Substitutions in a nanobody against an EFG/EF2 domain protein

The target is a translation elongation factor EFG/EF2 domain-containing protein from the Telluria group.

Target sequence: MLFYLYMTGTRGVNVPGRCVGEGRFVRQMGPPGRYGVIDLVLEPGEESYGPCVLSWEVSESQIPLIFLDGVISAIKHVMTEDEFAGDHLSNTVIRVVGGAYHQTDSKLSCYAMATALALRAALTNAGLYGPALAAQAGDAPV

Starting nanobody, numbered sequentially along its chain: DVQLQESGGGLVQAGGSLRLSCAASGSIDSFLLMGWWRQAPGKEREFVARITSGGKTLLADSVKGRFTISIDSAENTLALQMNRLKPEDTAVYYCFAQKDGNYWGQGTQVTVSS

In silico complex, binder last:
């Protein structure tokens, strides 16, 4: 199932090649528990100015679709961080390829946290995310 | 449309240095970012270093402190200075540029002998 992520800005970046990221947000040492696990693969799209597309490739037994808005929210949030090389992803497929949930401990915010971790890791491995340098003209404010 | 050509690869002993260059067919200032990726036999291509049009650099953790990425505007080239080379750095090194799409060079072999 595909979800097109419409983003604004003038500095769209493309992933250069396949990169992977894992997100594990697990806090079950006392109530309330928190549990979110997601695996991402990022790949280049087939068009130079193509959109950023989320490909939902997991079953309900891996990650219920009710957590989708947490995943989308986290992707948009990571694009606003100073460590990101542009202001949005373009021509990129973000594939949700794995994960797990807990019937009582998994919430929307858990997948927002897990997705942010996974996406930052994948983008780091693609050279698109890293420690912030001194602010430059056209970069997002700190 | 965009053509990239790497040079400067070769055979070097561990602890040695090499400088890779990447010549571009268009003005290097027109790219959103440029960088270097590498691929060892039997492995996936991995990120090494990149520089944005604003001069913001990033290096992979495995090469920090040993490699330096730079642009030579006079020569219209991207460079990778590789110091204290290790056998693990042995790979084909690819120049990469992003403008209206992703562009790759053909690669240059770097071999580090122990």
């Amino acid at each position: 199932m595909l979800f097109y992520l419409y983003m604004t800005g003038t500095r769209g970046v493309n992933v250069p090649g396949r990169c992977v990221g894992e997100g594990r947000f697990v806090r079950q040492m006392g109530p309330p528990g928190r549990y979110g696990v997601i695996d991402l693969v990022l790949e280049p799209g087939e068009e130079s100015y193509g959109p950023c597309v989320l490909s939902w490739e997991v079953s309900e037994s891996q990650i219920p679709l009710i957590f989708l808005d947490g995943v989308i929210s986290a992707i948009k949030h990571v694009m606003t961080e100073d460590e990101f090389a542009g202001d949005h992803l373009s021509n990129t497929v973000i594939r949700v390829v794995g994960g797990a949930y807990h019937q009582t401990d998994s919430k929307l915010s858990c997948y927002a946290m897990a997705t942010a971790l996974a996406l930052r890791a994948a983008l780091t491995n693609a050279g698109l995310y890293g420690p912030a340098l001194a602010a430059q003209a056209g970069d997002a404010p700190v | 449309d965009v053509q990239l050509q790497e040079s400067g690869g070769g055979l070097v002993q561990a602890g040695g240095s090499l400088r890779l260059s990447c010549a571009a067919s268009g003005s290097i200032d027109s790219f959103l970012l440029m960088g270097w990726w590498r691929q060892a036999p039997g492995k996936e291509r991995e990120f090494v270093a990149r520089i944005t049009s604003g001069g913001k650099t990033l290096l992979a953790d495995s090469v920090k402190g040993r490699f330096t990425i730079s642009i030579d505007s006079a020569e219209n080239t991207l460079a990778l200075q590789m110091n204290r080379l290790k056998p693990e750095d042995t790979a084909v090194y690819y120049c990469f540029a992003q403008k209206d799409g992703n562009y790759w060079g053909q690669g240059t072999q770097v071999t580090v002998s122990s």

All structures and binding outcomes here are computed predictions, not measurements.

Variant 1. Introduce Leu32 to Trp, Leu58 to Tyr and Phe96 to Tyr into the starting nanobody, the first parent, and predicted binding declines. In the parent, Leu32 (CDR1) grazes target Gly12 and Val13, Leu58 (CDR2) rests against target Gly127 and Gly130, and Phe96 (CDR3) meets target Pro16. The larger replacements may crowd these loops, but the variant cannot be placed reliably, and no single substitution can be blamed.

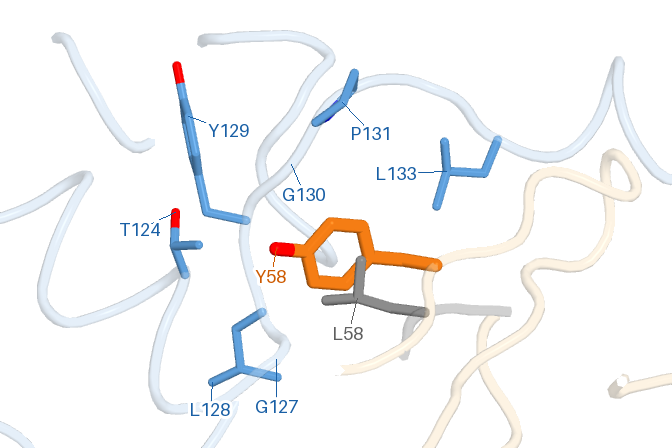
Leu58 to Tyr, with the old side chain gray, the new one orange and target residues, including Gly127 and Gly130, blue. The close-ups each come from a single predicted structure, whose polar contacts are dashed; only those that persist from model to model count as bonds in the text.

Variant 2. If Leu58 to His and Asn102 to Gln are made, the nanobody is expected to bind worse. Asn102 in CDR3 hydrogen-bonds to the backbone of target Val15. The longer glutamine might misalign that bond, but the binding geometry is uncertain, and His58 could account for the decline.

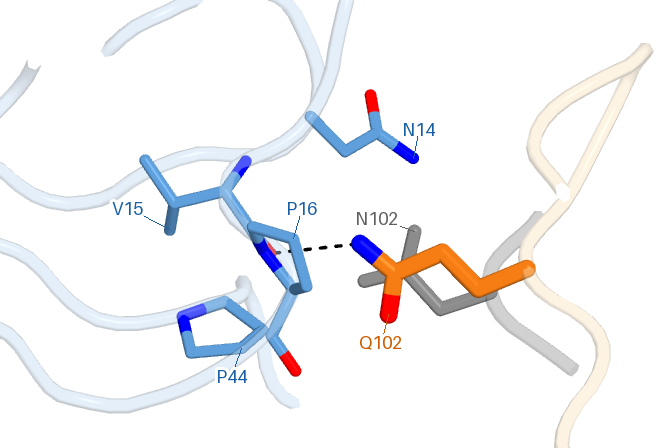
Asn102 to Gln, with target Asn14, Val15 and Pro16.

Variant 3. Carrying Gly101 to Ser, the nanobody is impaired in predicted binding relative to the parent. This CDR3 glycine only brushes target Asn14 and Ser48. No dependable complex emerges with serine, so the contacts leave the loss unexplained.

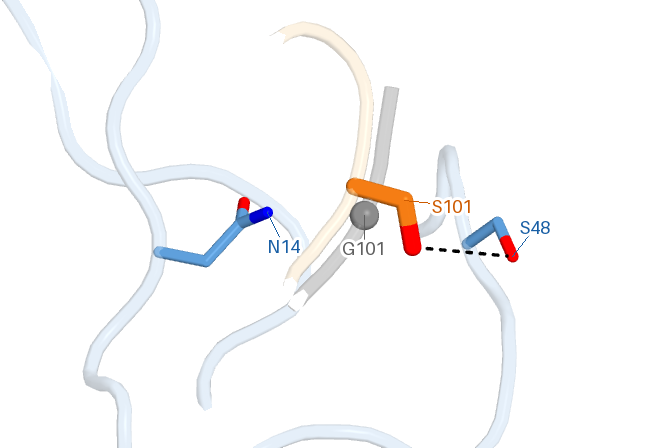
Gly101 to Ser, with target Asn14 and Ser48.

Variant 4. With Leu33 to Met applied, modelled binding is reduced. Leu33 in CDR1 makes marginal contact with target Leu128. Methionine is also hydrophobic, though longer and more flexible, and without a reliable placement there is no sign that its reach helps in this parent.

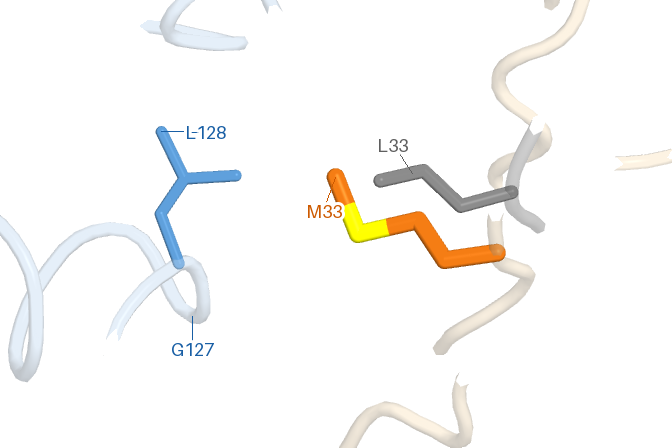
Leu33 to Met, with target Gly127 and Leu128.

Variant 5. Against the parent, Leu58 to His alone is predicted to leave a poorer binder, with no settled orientation. Target Gly127 and Gly130 lack side chains, so the nanobody's leucine lies directly against backbone. A rigid, polar ring probably suits that surface less well.

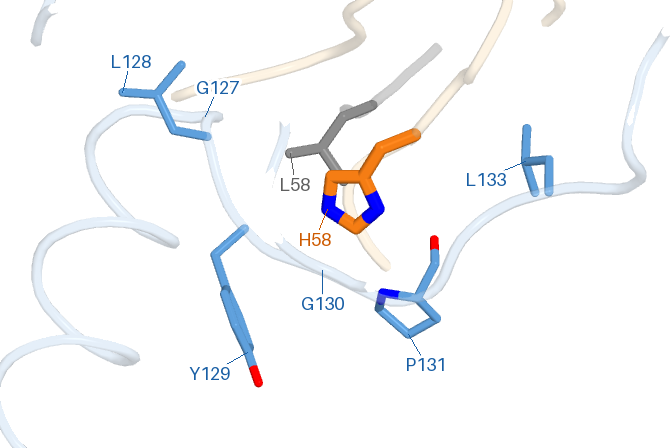
Leu58 to His, with target Gly127, Gly130 and Leu133.

Variant 6. Introduce Leu58 to His with Phe96 to Asp and what you get is a decline in predicted binding. Besides repeating the histidine, this replaces the ring against target Pro16 with a short, charged group that is costly to bury. The complex is too uncertain to show what aspartate itself does.

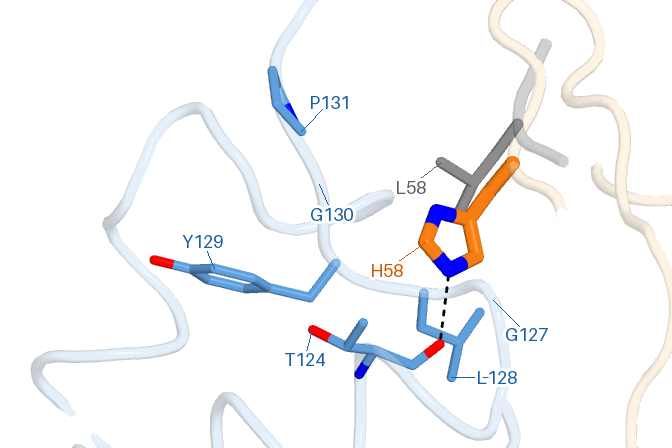
Leu58 to His, with target Thr124, Gly127 and Gly130.

Variant 7. If Thr57 to Ile is made, the nanobody is predicted to bind better. Threonine at this CDR2 position hardly reaches target Leu133, whereas isoleucine nestles against it and the two backbones form a hydrogen bond. Hydrophobic contact plausibly holds the main chains close enough to pair. This variant becomes the parent.

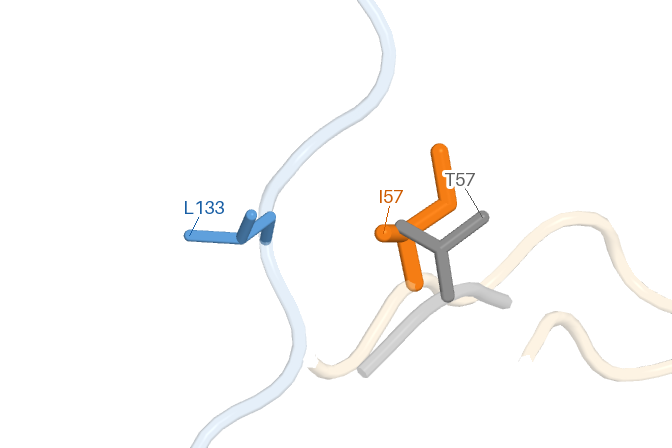
Thr57 to Ile, with target Leu133.

Variant 8. Carrying Leu32 to Lys, the nanobody is greatly improved in predicted binding. Where leucine skims target Gly12 and Val13, lysine hydrogen-bonds to the backbone of Gly12, suggesting that this loop suits a long hydrogen-bond donor. The nanobody shifts, losing the contacts of its Trp37 with target Ala126 and its Lys56 with target Ala132, apparently an affordable cost. Lys32 is carried forward.

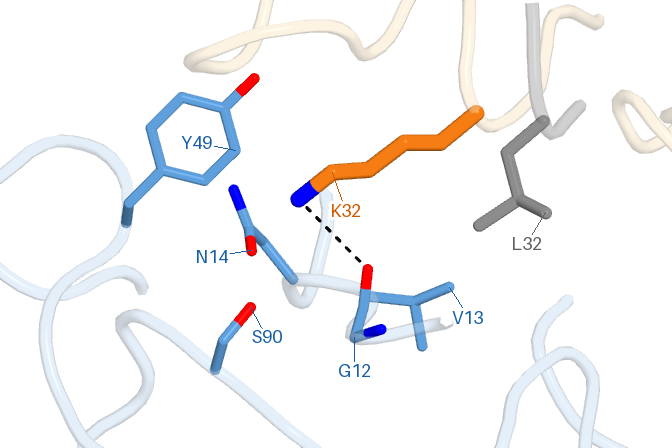
Leu32 to Lys, with target Gly12, Val13 and Asn14.

Variant 9. With Phe31 to Leu, Lys32 to Gly and Leu58 to His applied, computed binding is sharply reduced, and no convincing complex forms. Phe31 in CDR1 has no steady target contact to lose. The likelier causes are removal of the lysine that bonds to target Gly12 and the histidine, already unfavorable alone.

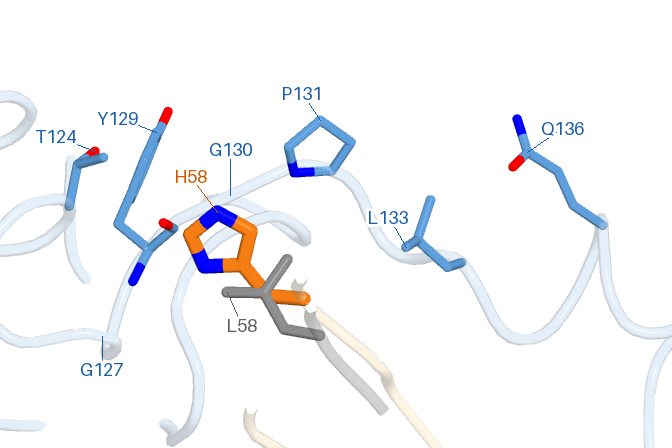
Leu58 to His, with target Gly127, Gly130 and Gln136.

Variant 10. Against the parent, Asp100 to Met is predicted to leave binding about unchanged. Both residues at this CDR3 position lie against target Tyr49, while a backbone hydrogen bond moves from target Ser48 to Asn14. As the nanobody shifts, its Gln98 gains packing with target Val13 and its Asn102 loses packing with target Pro16. The negative charge appears dispensable, but the parent stays.

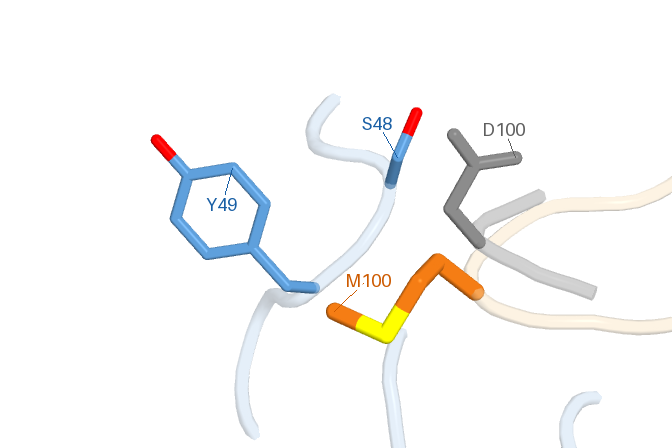
Asp100 to Met, with target Ser48 and Tyr49.

Variant 11. Introduce Arg50 to Ala, Leu58 to Glu and Phe96 to Asp and predicted binding declines steeply. Alanine cannot replace the hydrogen bond from Arg50 in CDR2 to the backbone of target Gly127, and two nonpolar packing residues become acids. Any of these could explain why the variant finds no reliable position.

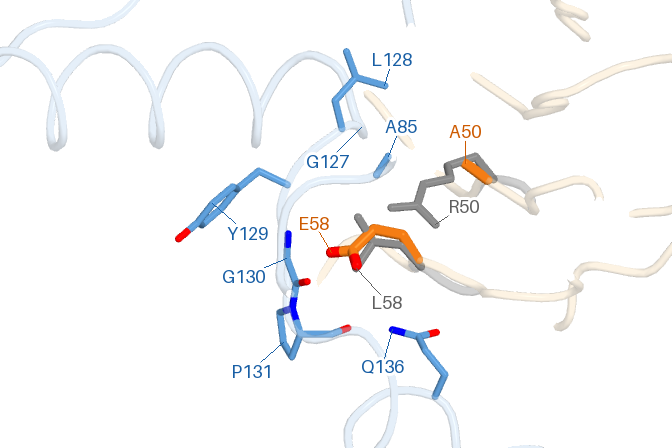
Leu58 to Glu and Arg50 to Ala, laid onto the parent's pose, with target Gly127 and Gly130.

Variant 12. If Leu33 to Met and Asp100 to Gly are made together, the nanobody is expected to bind better. In a shifted pose, Met33 sits against target Val13 and Leu128, which leucine only grazes. Gly100 gives up packing with target Tyr49 and trades a backbone hydrogen bond to target Ser48 for one to Asn14. Since Met33 is unfavorable in variant 4, its value may depend on its surroundings, or Gly100 may supply the gain. Both are kept.

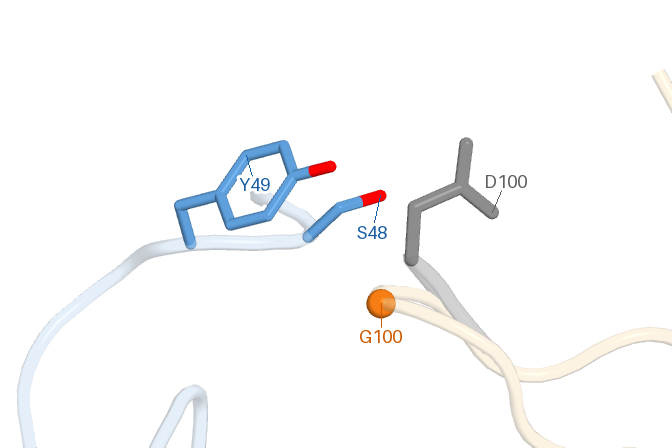
Asp100 to Gly, with target Ser48 and Tyr49.

Variant 13. Carrying Phe31 to Leu, Lys99 to Arg and Gly101 to Ser, the nanobody is improved in modelled binding. Position 31 still lacks steady contact, Arg99 in CDR3 newly brushes target Asn14 and Tyr49, and Ser101 adds a light touch on target Asn91. The nanobody's Gly100 also gains a backbone hydrogen bond to that asparagine. Serine, unfavorable in variant 3, may be easier to accommodate beside a flexible glycine, but credit cannot be divided. All three enter the parent.

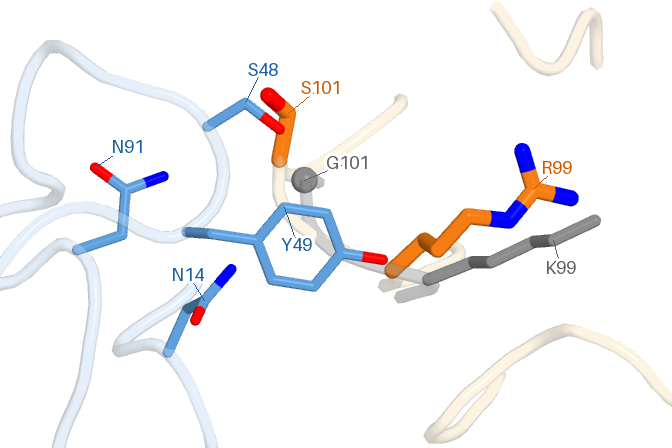
Gly101 to Ser and Lys99 to Arg, with target Asn14, Ser48, Tyr49 and Asn91.

Variant 14. With Arg50 to Tyr, Gly55 to Val and Ser101 to His applied, predicted binding is greatly reduced. The arginine that bonds to target Gly127 is removed, and bulk is added at position 55 in CDR2, near target Ala135, and at position 101, near target Asn14. A lost bond and crowding are both plausible, but there is no trustworthy pose to distinguish them.

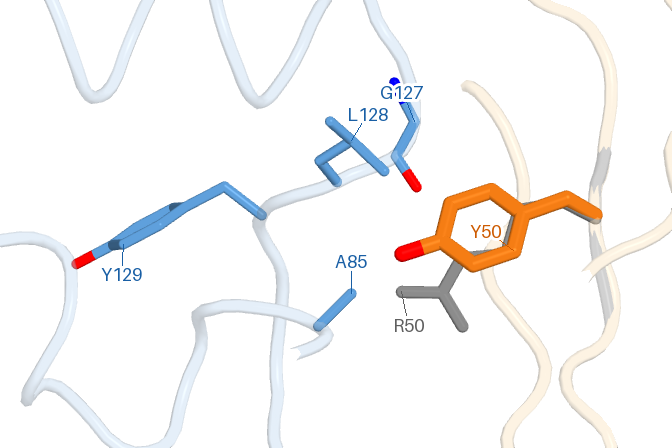
Arg50 to Tyr, laid onto the parent's pose, with target Gly127, Leu128 and Tyr129.

Variant 15. Against the parent, Phe96 to Ile is predicted to leave a poorer binder. Isoleucine still meets target Pro16, and the nanobody's Ser101 gains a hydrogen bond to target Ser48, but its Lys32 loses packing with target Gly12. A flat aromatic face probably covers proline better than a branched chain does.

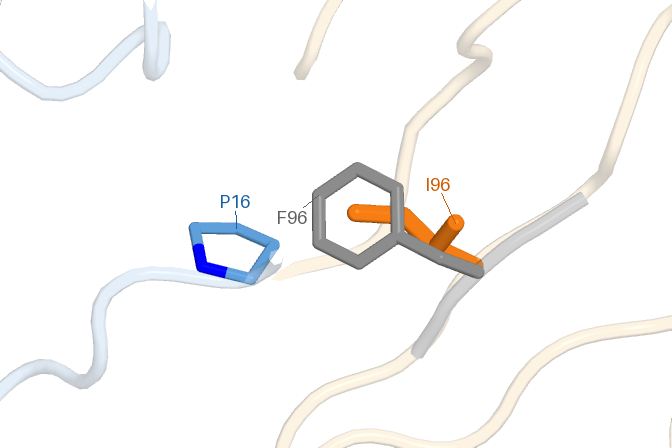
Phe96 to Ile, with target Pro16.

Variant 16. Introduce Asn102 to Leu and the result is a decline in computed binding. Leucine lies against target Asn14 and Pro16 but lacks an amide to bond with the backbone of target Val15. The pose shifts, and although the nanobody's Gln98 gains packing with target Val13, its Lys32, Met33 and Trp37 lose packing with target Gly12, Val13 and Cys19, respectively. The hydrogen bond may therefore help align the wider interface.

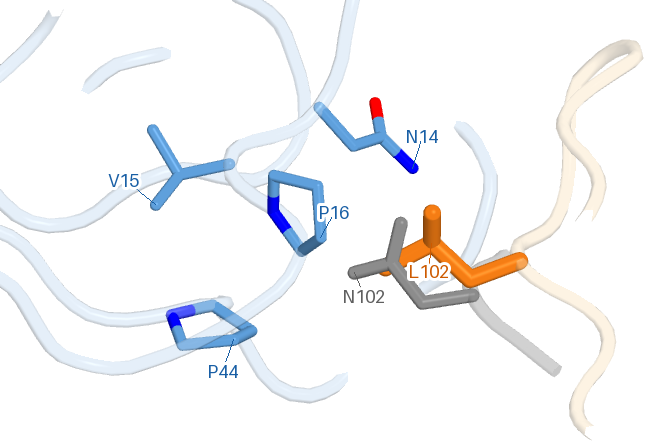
Asn102 to Leu, with target Asn14, Val15 and Pro16.

The best design is variant 13, which has a confidently modelled interface and is predicted to bind far better than the start. It carries Phe31 to Leu, Leu32 to Lys, Leu33 to Met, Thr57 to Ile, Lys99 to Arg, Asp100 to Gly and Gly101 to Ser.

Final sequence: DVQLQESGGGLVQAGGSLRLSCAASGSIDSLKMMGWWRQAPGKEREFVARITSGGKILLADSVKGRFTISIDSAENTLALQMNRLKPEDTAVYYCFAQRGSNYWGQGTQVTVSS

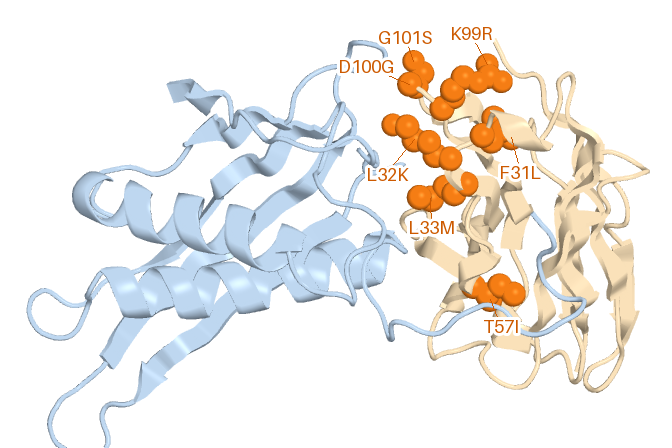
The final complex, with the target pale blue, the nanobody pale orange and side chains that differ from the start as orange spheres.

The predictions favor a binder that hydrogen-bonds to the target's loop backbones and surrounds those bonds with nonpolar packing. Along target Gly12 to Pro16, that means polar side chains at nanobody Lys32, Gln98 and Asn102, with the aromatic Trp37, Phe96 and Trp104 around the proline. Nanobody position 100 can work through backbone bonds, so glycine suffices.

Along target Ala126 to Gly130, the favored nanobody residues are Arg50 as a hydrogen-bond donor and Phe47 and Leu58 for packing. Hydrophobic Ile57 helps when introduced, although its contact with target Leu133 is not among the main ones in the final model. The nanobody's Met33, which bridges target Val13 and Leu128, and its Ser101 are supported only in combination with other substitutions.

The predictions argue against histidine at nanobody position 58, isoleucine at 96 and leucine at 102. Less directly, they also disfavor combinations that remove Lys32 or Arg50, or that put acids at positions 58 and 96.